The target is CoA-disulfide reductase from Eubacterium, possibly just one domain of it.

Target sequence: MRDNNGVEWISVNELKQIVNNGKINDYEVIDLREREEYKRRHIREAKNIPFDEFMKINDYSRVLTGRKTVIVYCVRGGSSIYAAYRLRDKGYSVKSLIGGMTEYDKYS

Starting minibinder: MSEEEKEDAEILAEMIRILAEIIQNYINMLKSSSPEDSYDLEQYGKFIIEFMRIVVKMAKKVAKQ

Predicted structure:
Amino acid sequence: MRDNNGVEWISVNELKQIVNNGKINDYEVIDLREREEYKRRHIREAKNIPFDEFMKINDYSRVLTGRKTVIVYCVRGGSSIYAAYRLRDKGYSVKSLIGGMTEYDKYS
Amino acid sequence: MSEEEKEDAEILAEMIRILAEIIQNYINMLKSSSPEDSYDLEQYGKFIIEFMRIVVKMAKKVAKQ
């Protein structure tokens, strides 16, 4: 289901299918969690930009190519919503992972 | 107010604006829903709850300034 404001949601099941089908490189994936959480386990191909650092960026072209849909996620999905709206407002195509890494880790 | 305090207040205002949009979308979904939409409605509710937690955290930060 889609938000009418151009921020799309992605479920854990949808994201796992993208990963399992080998298509995750069609997206730019941003892990907004802290460094230790990212190092322990993260979604394939994700880059780590902790939320506080993410919010200080004025020009996201330093970290994003802008040619691919961005998937943002955090621990439980709350902060990635705000990050997604910020990226949408700067012209990016973006999806936010419902439930975050917590939900993603429930199923392998 | 310091410049950082003004930025925090502006961020909070934007978060509240986003929350209002998300809530309105949820209301619209409830008005048009069918039994087949129940999973999506549940997921959207979780989405709202998680964002509310972030908004409250920022509101507390601003109130302490």

Nothing here has been assayed, so every structure and every effect on binding is a model's prediction.

In this binder, changing Glu14 to Arg, Met15 to Arg and Ile54 to Lys is predicted to reduce binding. The mutant cannot be placed on the target with any confidence. In the parent, Met15 rests against target Tyr82 and Ile54 against target Gly78 and Ser79, while Glu14 sits near the similarly charged target Asp89. Arg14 might ease that repulsion, but the other changes put charges where hydrophobic side chains meet the target. That is a plausible cause, though the three effects can't be separated. The starting design remains the parent.

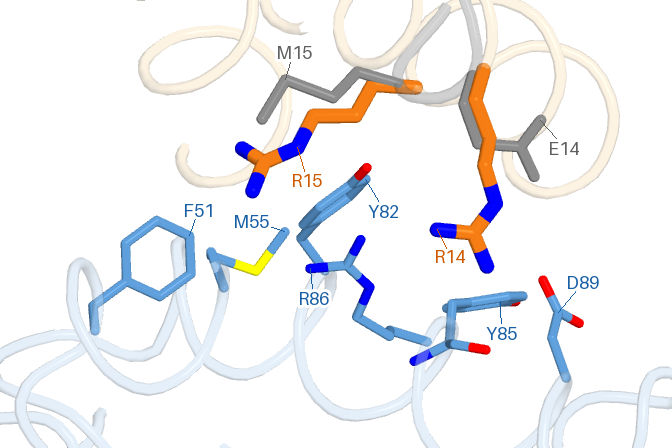
Glu14 to Arg and Met15 to Arg, laid onto the earlier design's pose, with old side chains in gray, new ones in orange and target residues, including Tyr82, Arg86 and Asp89, in blue. These views use one predicted model apiece and draw its polar contacts as dashes; the discussion ignores those that don't recur across predictions.

With Asn28 to Arg and Phe47 to Ser, predicted engagement of the target intensifies greatly. Position 28, on the first helix, makes no stable contact as either residue. On the second helix, Phe47 lies against target Trp9 and Ile81, whereas Ser47 touches Gly77 and Ile81 and hydrogen bonds to the backbone of target Arg76. The binder shifts, gaining hydrogen bonds from its Asn25 to target Tyr85 and from its Tyr39 to target Glu103. My reading is that a small hydroxyl side chain suits this loop better than a bulky ring, though Arg28 may contribute. This mutant becomes the parent.

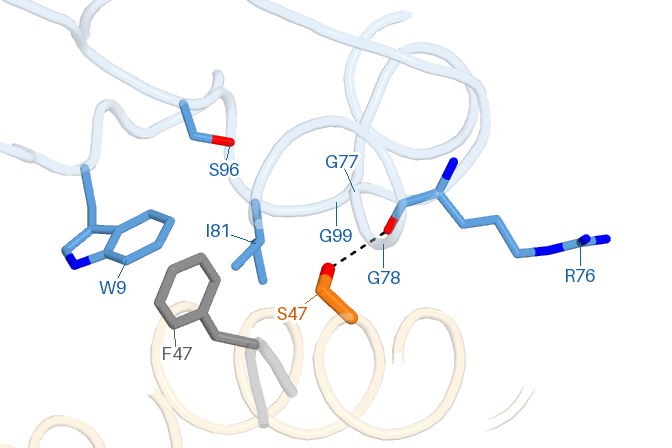
Phe47 to Ser, with target Trp9, Arg76, Gly77 and Ile81.

When it comes to Met29 to Lys, modelled binding stays about where it was. Both side chains lie against target Trp9, presumably because the carbon stem of lysine can cover the ring much as methionine does. The parent keeps Met29.

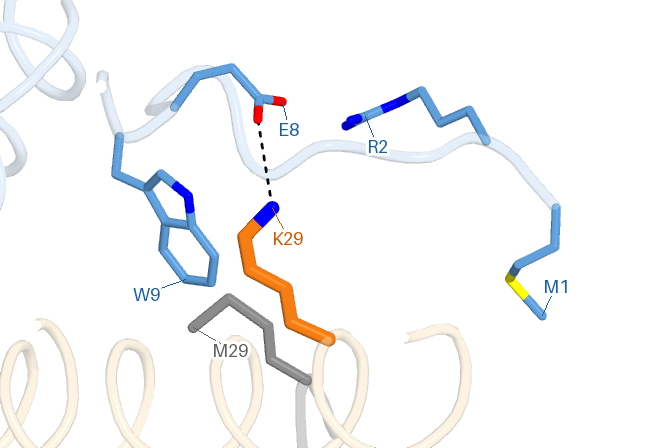
Met29 to Lys, with target Met1, Arg2, Glu8 and Trp9.

With Glu21 to Asp and Tyr39 to Lys introduced, the computed affinity falls. Binder Glu21 lies along target Tyr85 and forms a salt bridge with Arg88. Asp has the same charge but is a carbon shorter, and it loses the bridge and only grazes the ring. Lys39 hydrogen bonds to target Tyr107, but gives up the hydrogen bond and packing that Tyr39 has with target Glu103. Either loss could matter, and neither change is kept.

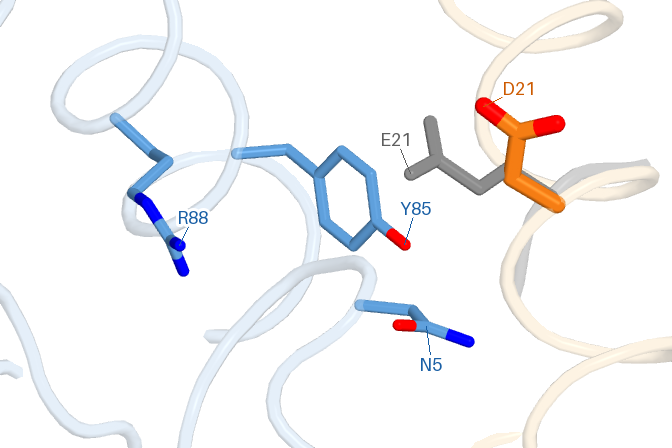
Glu21 to Asp, with target Asn5, Tyr85 and Arg88.

Changing Arg17 to Lys, Glu21 to Asp and Asn25 to Gly, all on the first helix, reduces predicted binding. Lys17 fails to keep the arginine's salt bridge to target Asp89, and Asp21 again misses target Arg88. Gly25 has no side chain to replace the hydrogen bonds from Asn25 to target Asp3 and Tyr85, and glycine also tends to destabilize helices. Binder Glu14 loses its bridge to target Arg86 too. New contacts with target Asn4 apparently don't compensate, and the parent stands.

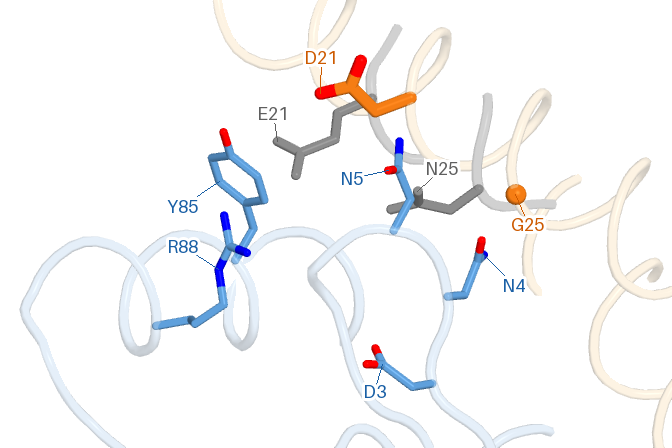
Glu21 to Asp and Asn25 to Gly, with target Asp3, Asn4, Asn5, Tyr85 and Arg88.

For the mutant with Glu21 to Ile and Ile54 to Leu, modelled engagement wanes. Ile21 still covers target Tyr85 but cannot pair with Arg88. Leu54 retains the contact with target Ser79 and adds the target's Phe51, which looks harmless. I suspect the missing salt bridge, but the pair doesn't prove it. Both changes are dropped.

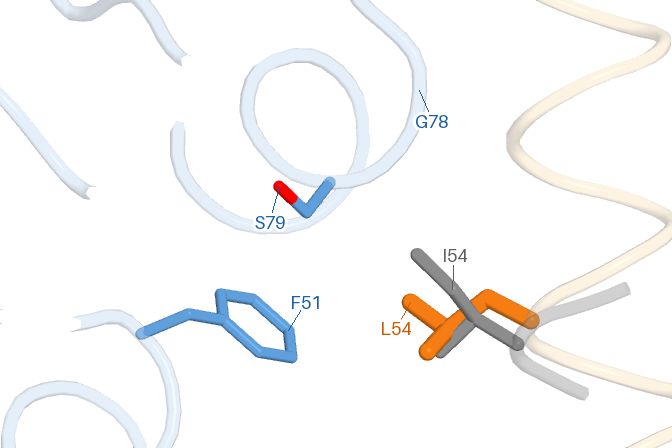
Ile54 to Leu, with target Phe51, Gly78 and Ser79.

As for Glu21 to Leu together with the binder's Phe51 to Met, predicted binding gets worse. Leu21 only brushes target Asn5 and Tyr85, and the bridge to Arg88 is gone. Met51 meets the same target residues as the phenylalanine, Gly78 and Tyr82, although a flexible chain may fit them less snugly than a flat ring. The parent is unchanged.

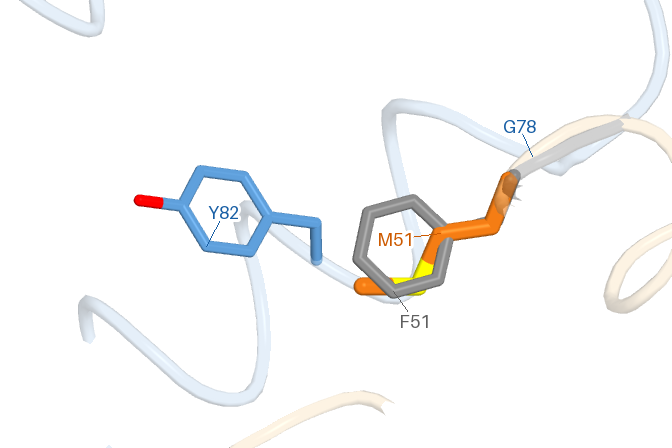
Binder Phe51 to Met, with target Gly78 and Tyr82.

With Glu14 to Gln alone, the expected affinity falls. The amide keeps both the packing and the hydrogen bond with target Tyr82. What goes is the charge, and with it both the salt bridge to target Arg86 and the repulsion from Asp89. The bridge seems to be worth more than the repulsion costs, so an acid near another acid isn't automatically a defect. Glu14 stays.

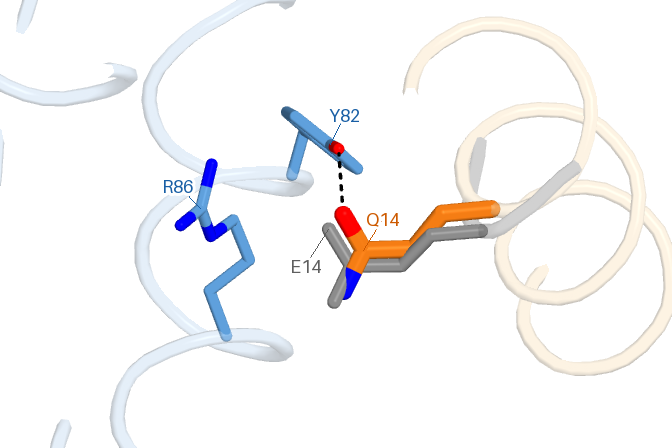
Glu14 to Gln, with target Tyr82 and Arg86.

In this binder, Ile22 to Ala boosts predicted binding. Ile22, on the first helix, touches target Ile81 and Tyr85, while Ala reaches only Tyr85, and the hydrogen bond from binder Asn25 to that tyrosine is lost. Other contacts form, however: binder Met15 meets target Phe51, binder Phe51 meets target Ile81, and binder Ile54 meets target Gly78. Isoleucine may be a little too bulky here for both helices to settle. The Ala22 mutant is the new parent.

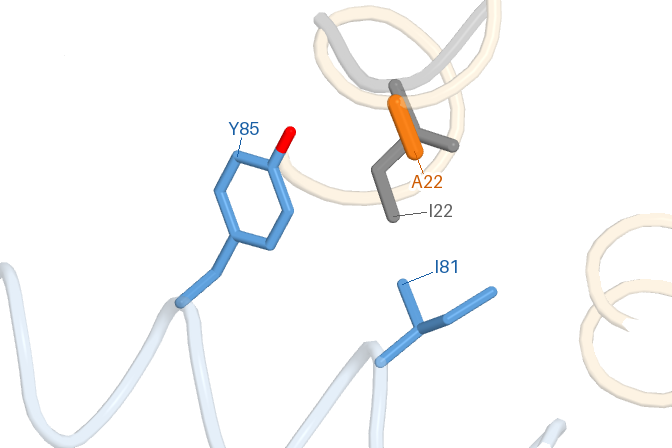
Ile22 to Ala, with target Ile81 and Tyr85.

With Ala22 to Val and Asp37 to Glu, computed engagement persists essentially unchanged. Val22 adds target Ile81 to the Tyr85 contact, and binder Asn25 regains its hydrogen bond to Tyr85. Position 37 goes from no lasting contact to a faint one with target Arg2. There seems to be room for valine, though the added contacts bring no clear gain in this pair. Ala22 and Asp37 remain.

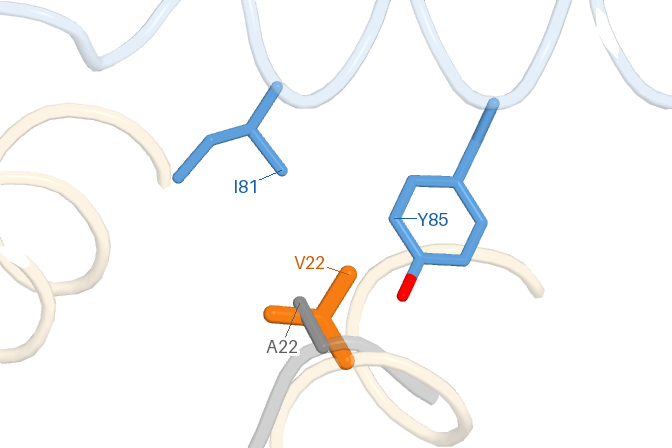
Ala22 to Val, with target Ile81 and Tyr85.

Now, with Glu21 to Tyr, Arg28 to Leu and Ser47 to Phe, modelled binding gets much worse. No reliable bound arrangement emerges. Arg28 only skims target Asn5 in the parent, but Glu21 supplies the bridge to target Arg88, and Ser47 the hydrogen bond to the Arg76 backbone. Neither aromatic replacement can reproduce those interactions, and a ring at 47 probably crowds target Gly77. The blame can't be divided, and all three are discarded.

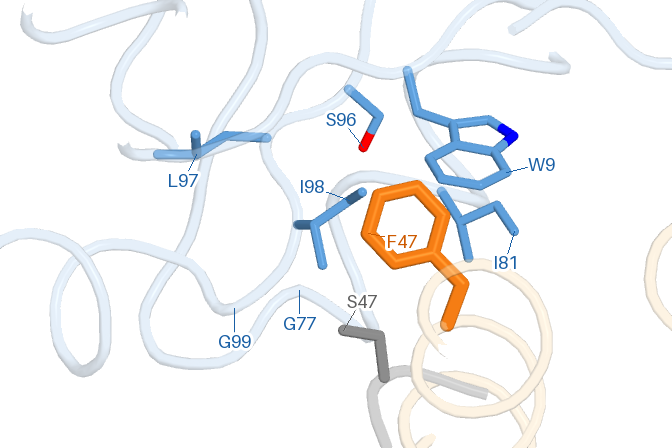
Ser47 to Phe, with target Trp9, Gly77, Ile81 and Gly99.

With Ile54 to Val introduced, the predicted affinity holds about steady. The shorter side chain still touches the target's Phe51 and Ser79 but lets go of Gly78, while binder Asn25 recovers its hydrogen bond to target Tyr85. This spot on the second helix appears to tolerate a slightly smaller hydrophobic residue. The parent keeps Ile54.

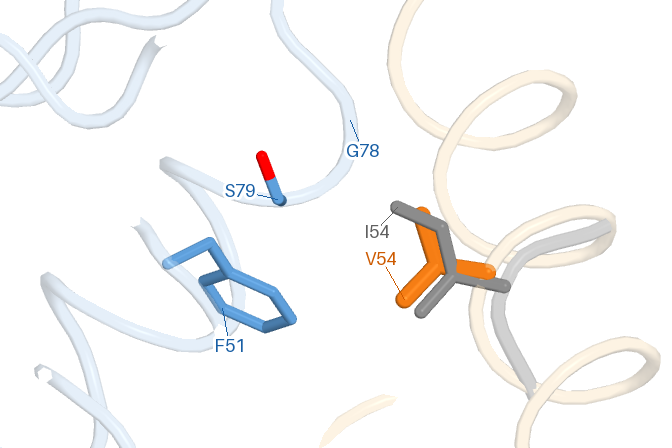
Ile54 to Val, with target Phe51, Gly78 and Ser79.

Changing Glu21 to Ser and Ala22 to Ile sharply reduces predicted binding. Ser21 holds neither target Tyr85 nor Arg88. Ile22, despite its size, leaves Tyr85 and makes only glancing contact with target Val7 and Ile81. Binder Arg17 also loses its salt bridge to target Asp89, and binder Tyr39 its packing against Glu103. Removing a polar anchor while restoring bulk next door probably unseats this stretch of helix. Neither change is carried forward.

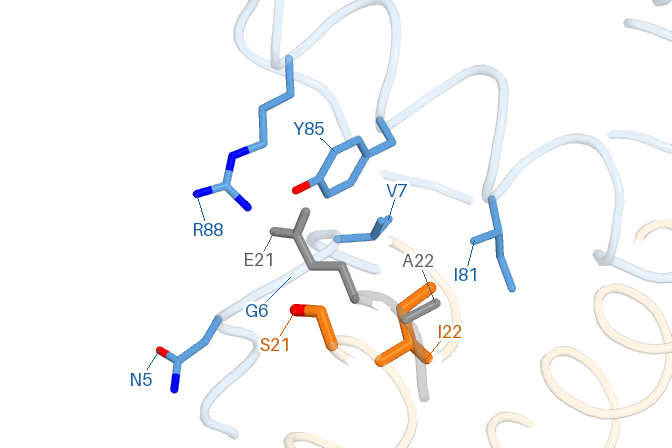
Glu21 to Ser and Ala22 to Ile, with target Val7, Ile81, Tyr85 and Arg88.

With Glu7 to Leu, Ala22 to Val and Tyr44 to Leu, modelled engagement intensifies. Glu7 hardly reaches target Lys56, whereas Leu7 packs against it, presumably along its carbon stem. Leu44 keeps the tyrosine's contact with target Trp9, and Val22 extends from target Tyr85 to Ile81 and Trp9. Binder Glu50 gains a salt bridge to target Arg76, and binder Asn25 a hydrogen bond to Tyr85. Val22 brought no clear gain earlier, so perhaps the smaller residue at 44 lets it reach Trp9, or perhaps Leu7 matters most. All three go into the new parent.

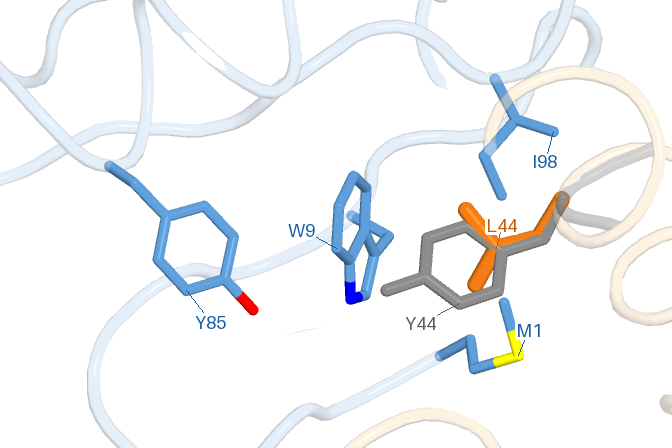
Tyr44 to Leu, with target Met1, Trp9, Tyr85 and Ile98.

When it comes to Leu44 to Arg, expected binding gets worse. Arg44 still lies on target Trp9 and even reaches Ile98, but binder Val22 loses Trp9 and binder Arg17 loses its bridge to target Asp89. A long, charged side chain on this hydrophobic patch seems to disturb the seating of the other helix. Leu44 stays.

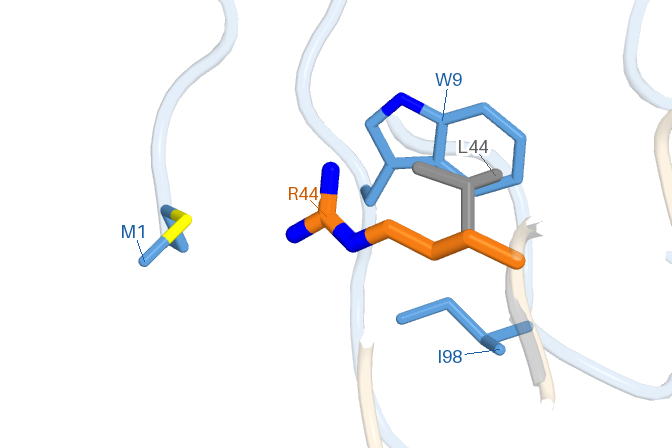
Leu44 to Arg, with target Met1, Trp9 and Ile98.

With Val22 to Thr and Leu44 to Tyr introduced, the computed affinity falls. Threonine is shaped like valine but swaps a methyl for a hydroxyl, and it keeps target Ile81 and Tyr85 while losing Trp9. Tyr44 spreads over target Trp9, Ile81 and Ile98, yet binder Tyr39 stops packing against target Glu103, and binder Leu41 leaves target Met1. Polarity at 22 or bulk at 44 could be responsible. The parent stands.

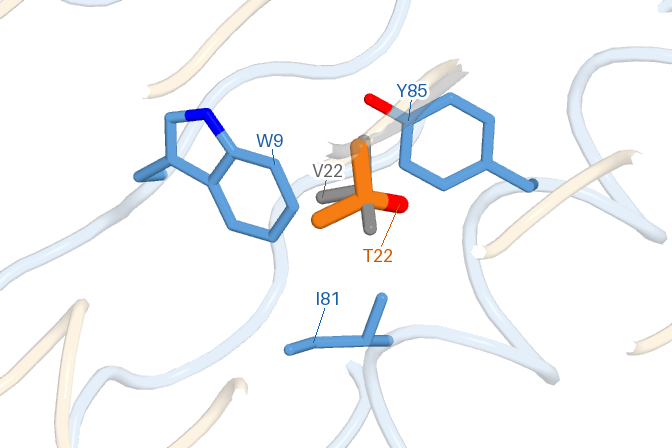
Val22 to Thr, with target Trp9, Ile81 and Tyr85.

In this binder, Val22 to Tyr with Ile54 to Met reduces predicted binding. Tyr22 touches the same target residues as valine, and Met54 trades target Gly78 for the target's Phe51. The more telling difference is at binder Ser47, which loses its contact with target Gly77 and its hydrogen bonds to the backbone of Arg76 and Gly99. The larger side chains may lever the second helix off these loops, and new contacts with target Ile98 don't appear to make up for it. Both are dropped.

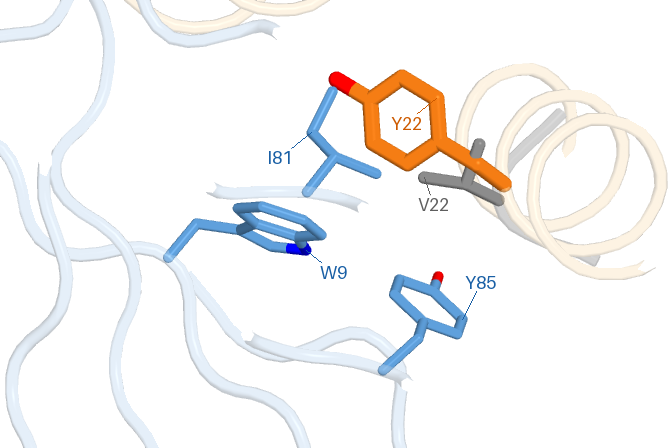
Val22 to Tyr, with target Trp9, Ile81 and Tyr85.

For the Leu44 to Val mutant, modelled engagement persists more or less unchanged. Val44 keeps target Trp9 and adds Ile98, while binder Ser47 loses its hydrogen bond to target Gly99. The gains and losses may cancel, suggesting that either compact aliphatic residue serves here. The parent keeps Leu44.

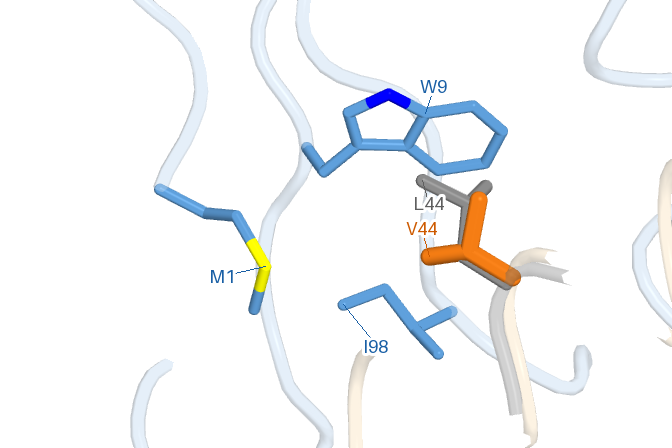
Leu44 to Val, with target Met1, Trp9 and Ile98.

The best design overall is that parent, which differs from the start by Glu7 to Leu, Ile22 to Val, Asn28 to Arg, Tyr44 to Leu and Phe47 to Ser. It is predicted to bind far better than the starting design, with a confidently modelled interface.

Final sequence: MSEEEKLDAEILAEMIRILAEVIQNYIRMLKSSSPEDSYDLEQLGKSIIEFMRIVVKMAKKVAKQ

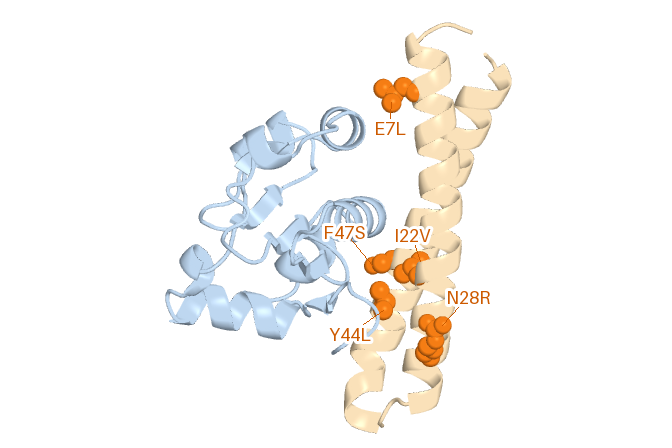
The whole final complex, with the target in pale blue, the binder in pale orange and the side chains that differ from the start as orange spheres.

For this target, the predictions favor a hydrophobic center without excess bulk. Binder Met15, Ile18 and Phe51 cover target Tyr82, while Val22 and Leu44 meet target Trp9. Position 22 does well as Ala or Val, 44 as Leu or Val, and 54 as Ile or Val. The favored design has a small hydroxyl side chain at 47, where Ser bonds to the target backbone at Arg76 and Gly99, and Leu7 against target Lys56, though neither change was tested alone.

Around that center, the predictions favor long charged side chains that reach their partners: binder Glu14 to target Arg86, Arg17 to Asp89, Glu21 to Arg88 and Glu50 to Arg76. Binder Asn25 and Tyr39 add hydrogen bonds to target Tyr85 and Glu103. Every mutant that replaces Glu21 fares worse, although always alongside other changes. The clearest things to avoid are neutralizing Glu14 and putting Ile at 22 or Arg at 44. The combined changes also argue against large rings at 22 or 47 and against loading the hydrophobic contacts at 15 and 54 with positive charge.